Biochemist: The target is a bacterial SCP-2 sterol transfer family protein.

Target sequence: MPASSGSWPAPIRSWISMRRRSSAPQTEQRKREPGTMAVEQLTDQIRQKMAFAGAFGGKIKLDLNGEGTILLDGSSAPPAVTNDDADSDTTVKMSADTLQGLLNGTQDPTLAFMTGKIKVNGSMGHALKLASLLDD

Starting minibinder: DEAFMAFIERLLEGDARTQREATEDFLRSASKRRQFAKYAPEVLREAKANEGDPDSARRYRILKQFARDHLPNQ

Computed backbone of the complex, before any changes:
């Protein structure tokens, strides 16, 4: 039992389960998709922050726990921001509420990372760069 | 702080050797010690509150032990 601490997200079982449940479960169509409007607003805020950012190389996808995706293409400056669910070098998973807090300055990115509110699959260097860019 | 977040990543995601190297770097850095002491109470509270999630439970276990080993009575 030398690797008894191997329950961390490398086995990605919880992500697969969430990804397969990507559809809204119930009653979410009762309104005009509040999560969709929140995703659009979050995307616009990110695009505003990226307007002043340099290239960071590669692509980072923000997976908003099934509520939507925001793709940051950092191959050039300013990084391009879309809502495509394309392949990426790094996926950073968090709730829309967590992302809103990062953008508003009400969620400390270090605290969110340390507590698991932000989960990274791929390059931790990309995740650190993203946190820095959003903290601006 | 990029340096502090890199330390945290090495502590939480690294193998045993990486964790020991990160710990030695932590002990040499007054800034990292201050930042960890600043965040530790809130991090432990939140991770314990969400311990039903396996990743949160793992983070709680690691950070709780690290705080006990390297912070006075945290």

Structural biologist: Nothing here is measured in a lab; every structure and every effect is a model's prediction.

Biochemist: What does E9D+F36M+R61H do to the binder?

Structural biologist: It is predicted to be harmless, and the starting design remains the current lead. In helix 1, the shorter D9 still reaches target F113 and M124. In helix 3, M36 meets target M114 as the phenylalanine does, so a ring seems unnecessary there. Position 61, in helix 4, has no consistent partner either way.

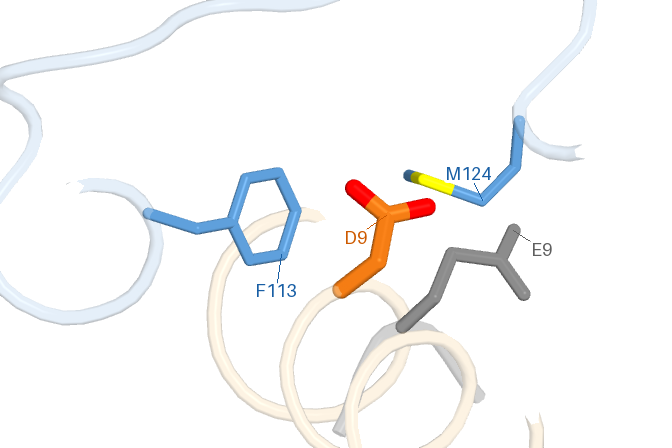
E9D beside target F113 and M124, with the old side chain gray, the new one orange and target residues blue. Throughout, dashed lines are the polar contacts of just the one model drawn; some don't hold up in repeat predictions, and the text doesn't count them.

Biochemist: How about Y39F, in helix 3?

Structural biologist: Predicted binding is about the same, so Y39 stays. Removing the hydroxyl costs the hydrogen bond and contact with target D108, but the ring still lies against target T110, L111 and M114. That hydrogen bond appears dispensable.

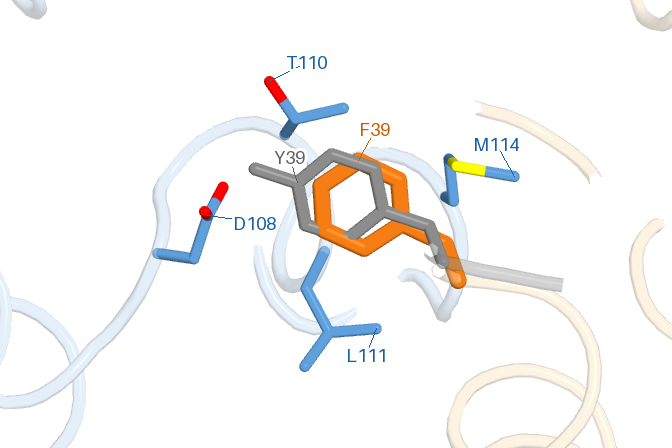
Y39F with target D108, T110, L111 and M114.

Biochemist: And E13H, in helix 1?

Structural biologist: The predicted effect is positive, and this design becomes the current lead. The swap removes a negative charge, but neither glutamate nor histidine keeps a stable hold on the target, so the contacts don't explain the gain.

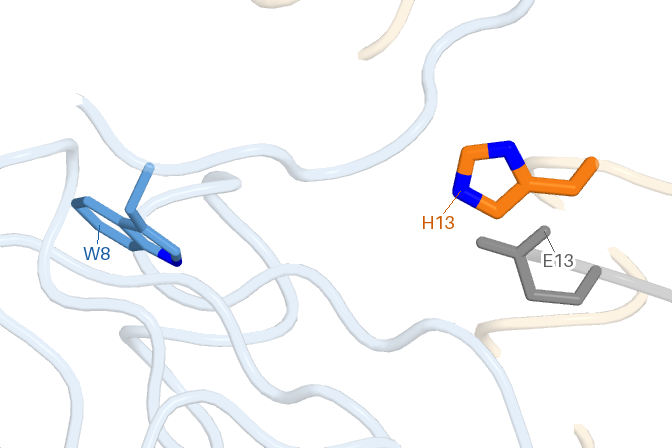
E13H with target W8.

Biochemist: What happens with L63I, in helix 4?

Structural biologist: The predicted effect is neutral, and the swap isn't kept. Leucine and isoleucine both just graze target M114, so moving the side chain's branch point probably changes little at the interface.

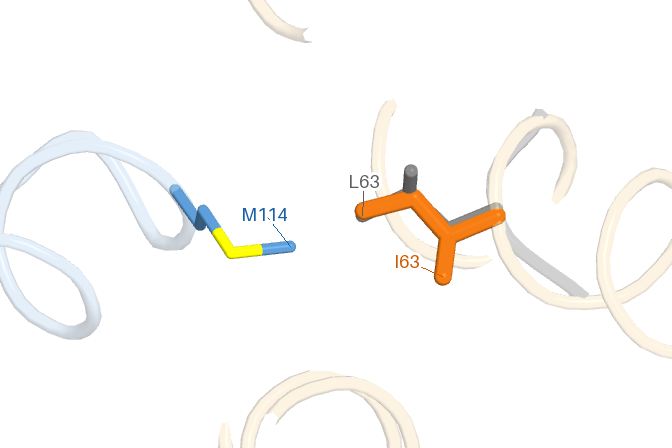
L63I near target M114, with the old binder laid onto the new pose.

Biochemist: What about R17K, in helix 2?

Structural biologist: Predicted binding hardly moves, and R17 stays. The positive charge is conserved, and neither side chain consistently reaches the target.

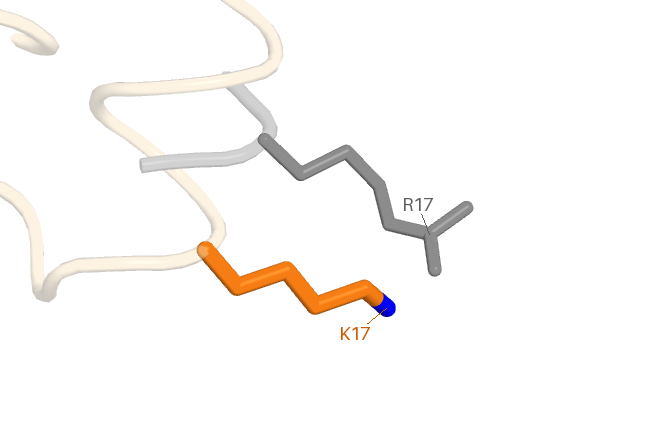
R17K, with no target residue close enough to be drawn.

Biochemist: How does E2Q+E42D+R59L fare?

Structural biologist: By the model, it is far less likely to bind, and it can't be placed reliably on the target. In the current lead, binder E2 rests against target L128 and binder E42 against target L111. R59, from helix 4, hydrogen-bonds to the backbone of target F113 and M114 and lies along T115 and G116. Leucine's side chain cannot make those bonds, a plausible cause, though this design doesn't separate the three swaps.

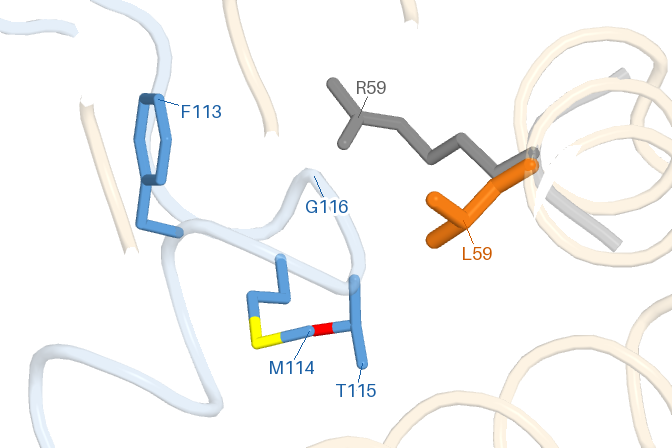
R59L with target F113, M114, T115 and G116, the variant laid onto the earlier design's pose.

Biochemist: And E2K+I8Q+E9D, all in helix 1?

Structural biologist: Predicted binding is much weaker, with no dependable arrangement of the complex. In the current lead, I8 sits against target F113 and M114, while E2 meets target L128 and E9 brushes target F113. Glutamine would put a polar amide against two hydrophobic side chains, and K2 reverses a charge. E9D is tolerated in the first design, so I suspect the other two, without being able to choose between them.

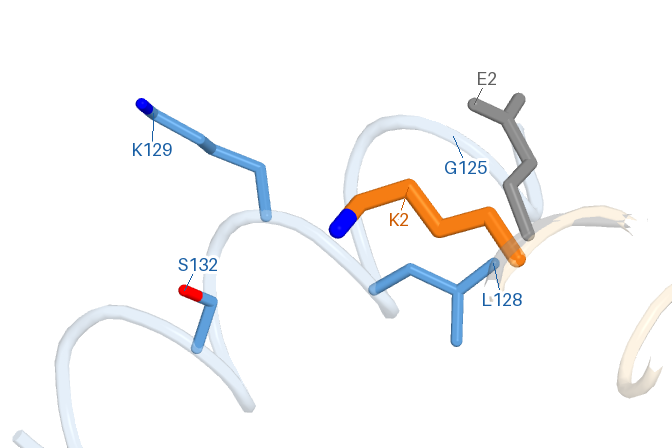
E2K with target G125, L128, K129 and S132, the variant laid onto the earlier design's pose.

Biochemist: What comes of I8L+V43I+E46Y?

Structural biologist: That set is predicted to be very harmful, and the model finds no convincing placement. Before the swaps, I8 touches target F113 and M114, and V43 nestles among target L111, M114 and T115. E46 touches target T115 and forms a salt bridge with target K117. Tyrosine gives up that charge and adds bulk, while the other swaps reshape hydrophobic side chains. The fit may be too close for these changes, but no single swap can be blamed.

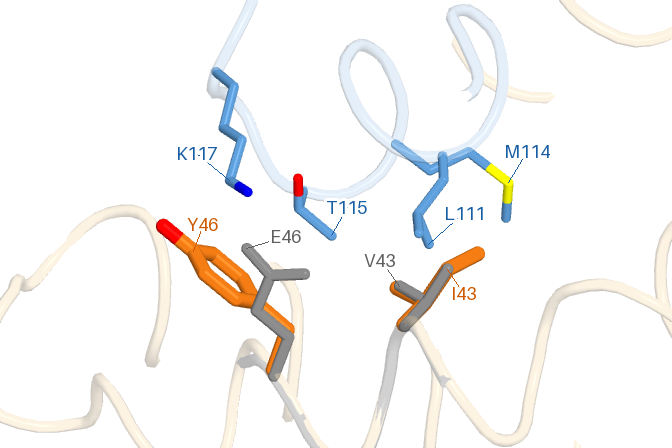
E46Y and V43I with target L111, M114, T115 and K117, the variant laid onto the earlier design's pose.

Biochemist: How about A47L, in helix 3?

Structural biologist: It is predicted to strengthen binding, and joins H13 in the current lead. Alanine makes no lasting contact, whereas leucine reaches target T115, which binder E46 stops touching. The longer nonpolar side chain probably covers the threonine's methyl group, extending the hydrophobic contact a turn along the helix from binder V43.

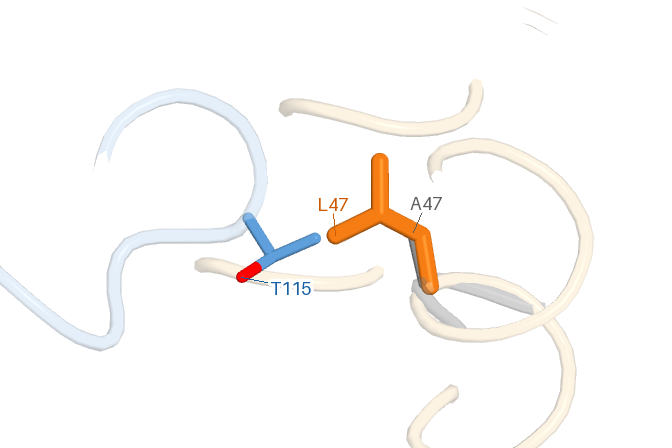
A47L with target T115, the old binder laid onto the new pose.

Biochemist: What does M5F+I8F+R59M do?

Structural biologist: The predicted effect is strongly negative. F5 keeps methionine's partners, target T110, F113, M124 and L128, but F8 holds only target M114 and loses F113. M59 lacks arginine's hydrogen bonds to the backbone and only skims target T115 and G116. The binder shifts, taking its F4 away from target T110 and its Y39 away from target D108. Bulkier rings, the missing bonds or both could be responsible.

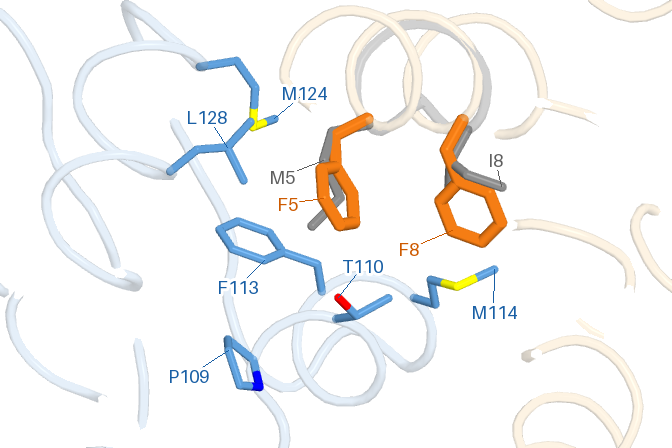
M5F and I8F with target P109, T110, F113, M114, M124 and L128.

Biochemist: And R59S on its own?

Structural biologist: That alone is predicted to weaken binding greatly. Serine keeps none of arginine's contacts with the target stretch from F113 to G116. The binder moves: its E2 loses a hydrogen bond to the backbone of target G125, and its M5 leaves target M124. Binder Y39 picks up target L111, and binder E46 trades L111 for T115, which evidently doesn't compensate. I infer that R59 anchors the binder's position.

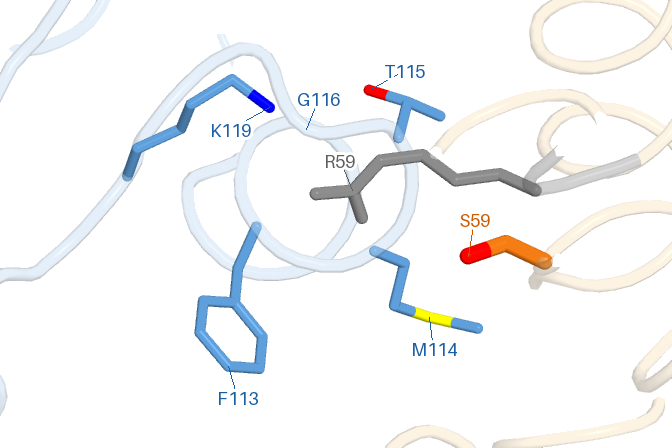
R59S with target F113, M114, T115, G116 and K119.

Biochemist: What about N50D, in helix 3?

Structural biologist: It is predicted to be harmless, and the current lead stands. Neither the amide nor the acid engages the target steadily, so the added charge seems to have little to act on.

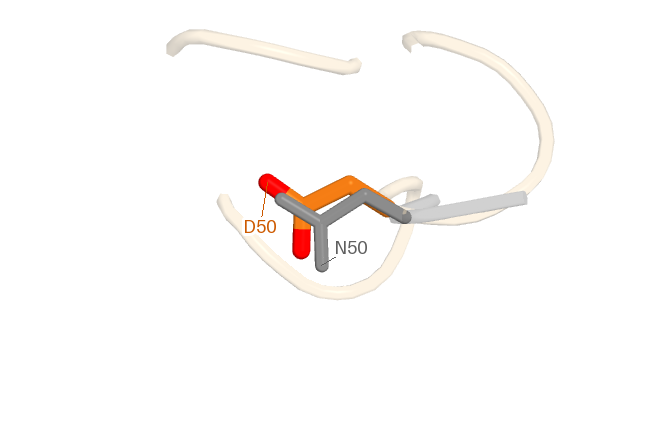
N50D, with no target residue near enough to be drawn.

Biochemist: How does M5Q, in helix 1, turn out?

Structural biologist: The design is about as likely to bind, by the model, so M5 stays. Glutamine retains target F113, M124 and L128 but loses T110, and binder I8 loses its contact with target F113. Glutamine is about as long and flexible as methionine, which may let it cover much the same surface despite its polar tip.

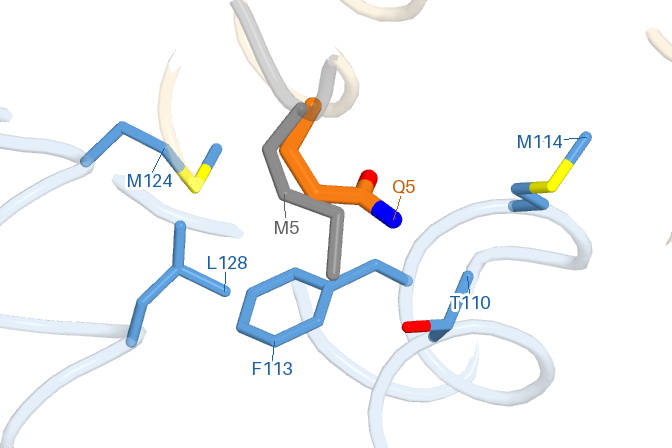
M5Q with target T110, F113, M114, M124 and L128, the old binder laid onto the new pose.

Biochemist: And R59K?

Structural biologist: Predicted binding is far weaker. Lysine keeps the charge but loses the hydrogen bonds to the backbone of target F113 and M114, along with the contacts to T115 and G116. It sits near target K119, also positive, and binder E46 regains target T115 without rescuing the design. Charge alone evidently isn't enough. Arginine's flat guanidinium group can donate hydrogen bonds to neighboring backbone carbonyls at once, and that geometry is probably what this site needs.

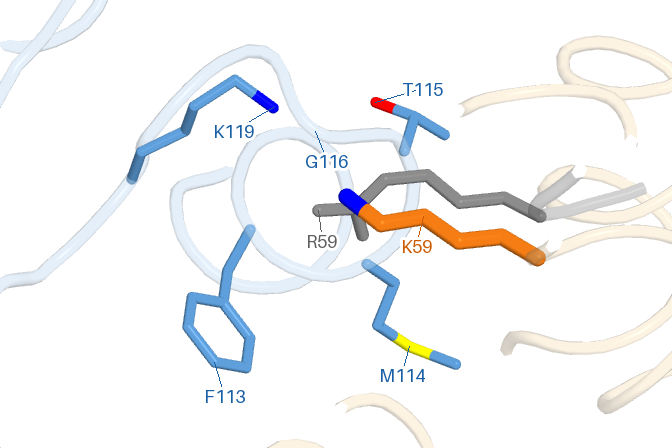
R59K with target F113, M114, T115, G116 and K119.

Biochemist: What happens with K38R+E46Q+R59T?

Structural biologist: It is predicted to be very harmful, leaving the binder's placement uncertain. In the current lead, K38 in helix 3 has no regular target partner, while E46 touches target L111 and pairs with target K117. Glutamine cannot form that salt bridge, and threonine is much too short to stand in for arginine. Given the single swaps at position 59, losing R59 may be enough to explain this, though the others could contribute.

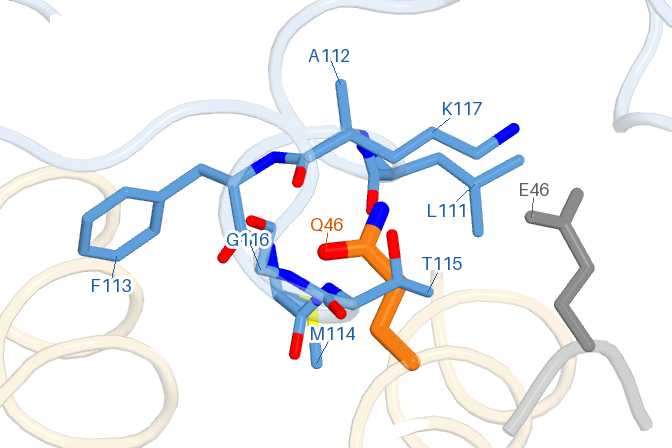
E46Q with target residues L111 through K117, the variant laid onto the earlier design's pose.

Biochemist: How about A6L+E9R+H13E, in helix 1?

Structural biologist: Together they are predicted to be helpful, and this becomes the current lead. L6 reaches target M124, where alanine has no regular contact. E9 touches only target F113, whereas R9 lies against F113 and M124 and hydrogen-bonds to the backbone of target V120 and G122. Position 13 returns to glutamate and just brushes target F113. Elsewhere, binder E46 gains target T115, and binder E2 loses its bond to target G125. The new backbone bonds and the cover over M124 are plausible reasons for the gain, but no swap is isolated.

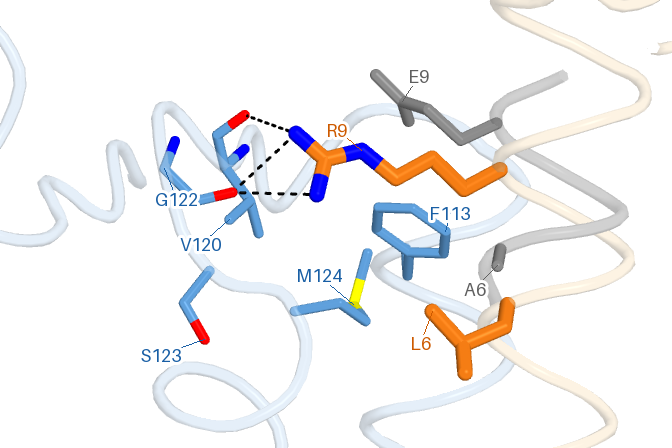
E9R and A6L with target F113, V120, G122, S123 and M124.

Biochemist: And Y39R+E42K+E46I, in helix 3?

Structural biologist: Predicted binding is essentially unchanged, so these aren't carried forward. R39 replaces tyrosine's hydrogen bond to target D108 with a salt bridge and still touches target T110 and M114. K42 meets target L111 as glutamate does. I46 keeps target T115 but gives up the salt bridge to target K117. Either these positions are permissive, or gains and losses cancel.

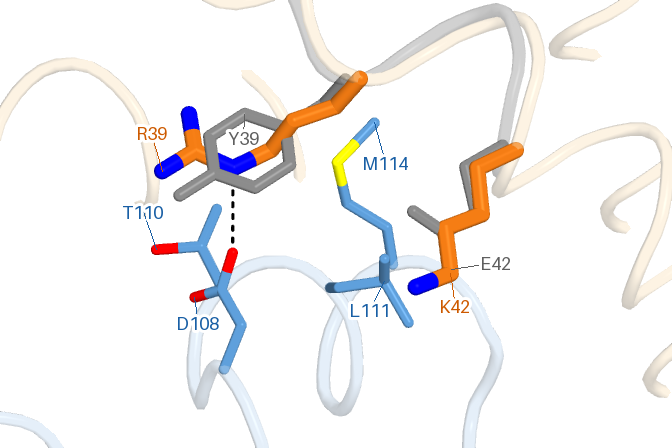
Y39R and E42K with target D108, T110, L111 and M114.

Biochemist: Which design is best overall?

Structural biologist: The current lead, whose predicted binding is far stronger than the starting design's, with a confidently modelled interface. Because position 13 is back to glutamate, its net swaps are A6L+E9R+A47L.

Final sequence: DEAFMLFIRRLLEGDARTQREATEDFLRSASKRRQFAKYAPEVLRELKANEGDPDSARRYRILKQFARDHLPNQ

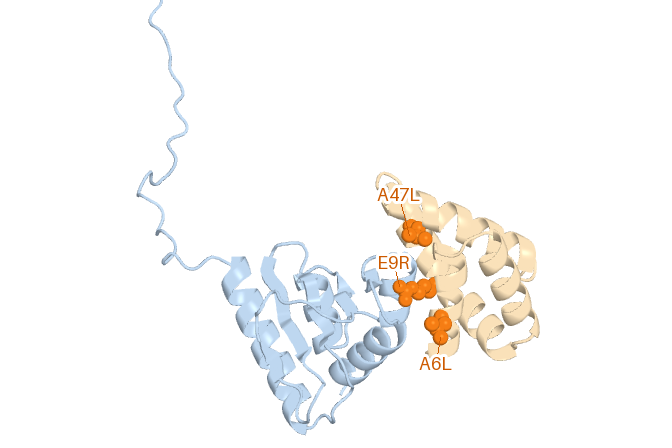
The whole final complex, with the target pale blue, the binder pale orange and the side chains changed by A6L+E9R+A47L as orange spheres.

Biochemist: So what does this target want from a binder?

Structural biologist: The predictions favor hydrophobic cover around target F113 and M114, flanked by arginines that bond to the target's backbone. Binder R59 has the clearest support, since serine or lysine alone sharply weakens predicted binding. Leucine at binder position 47, against target T115, is predicted to help by itself. Binder R9, reaching the backbone of target V120 and G122, and binder L6, against target M124, are favored as part of a set.

Binder F4, M5, I8, F36 and V43 supply the central nonpolar surface. The predictions tolerate glutamine at 5, phenylalanine at 39 and, within combined swaps, methionine at 36 and altered charges at 39, 42 and 46. They argue against replacing R59, and suggest caution with I8 and V43: every design changing either has much weaker predicted binding, although always with other swaps alongside.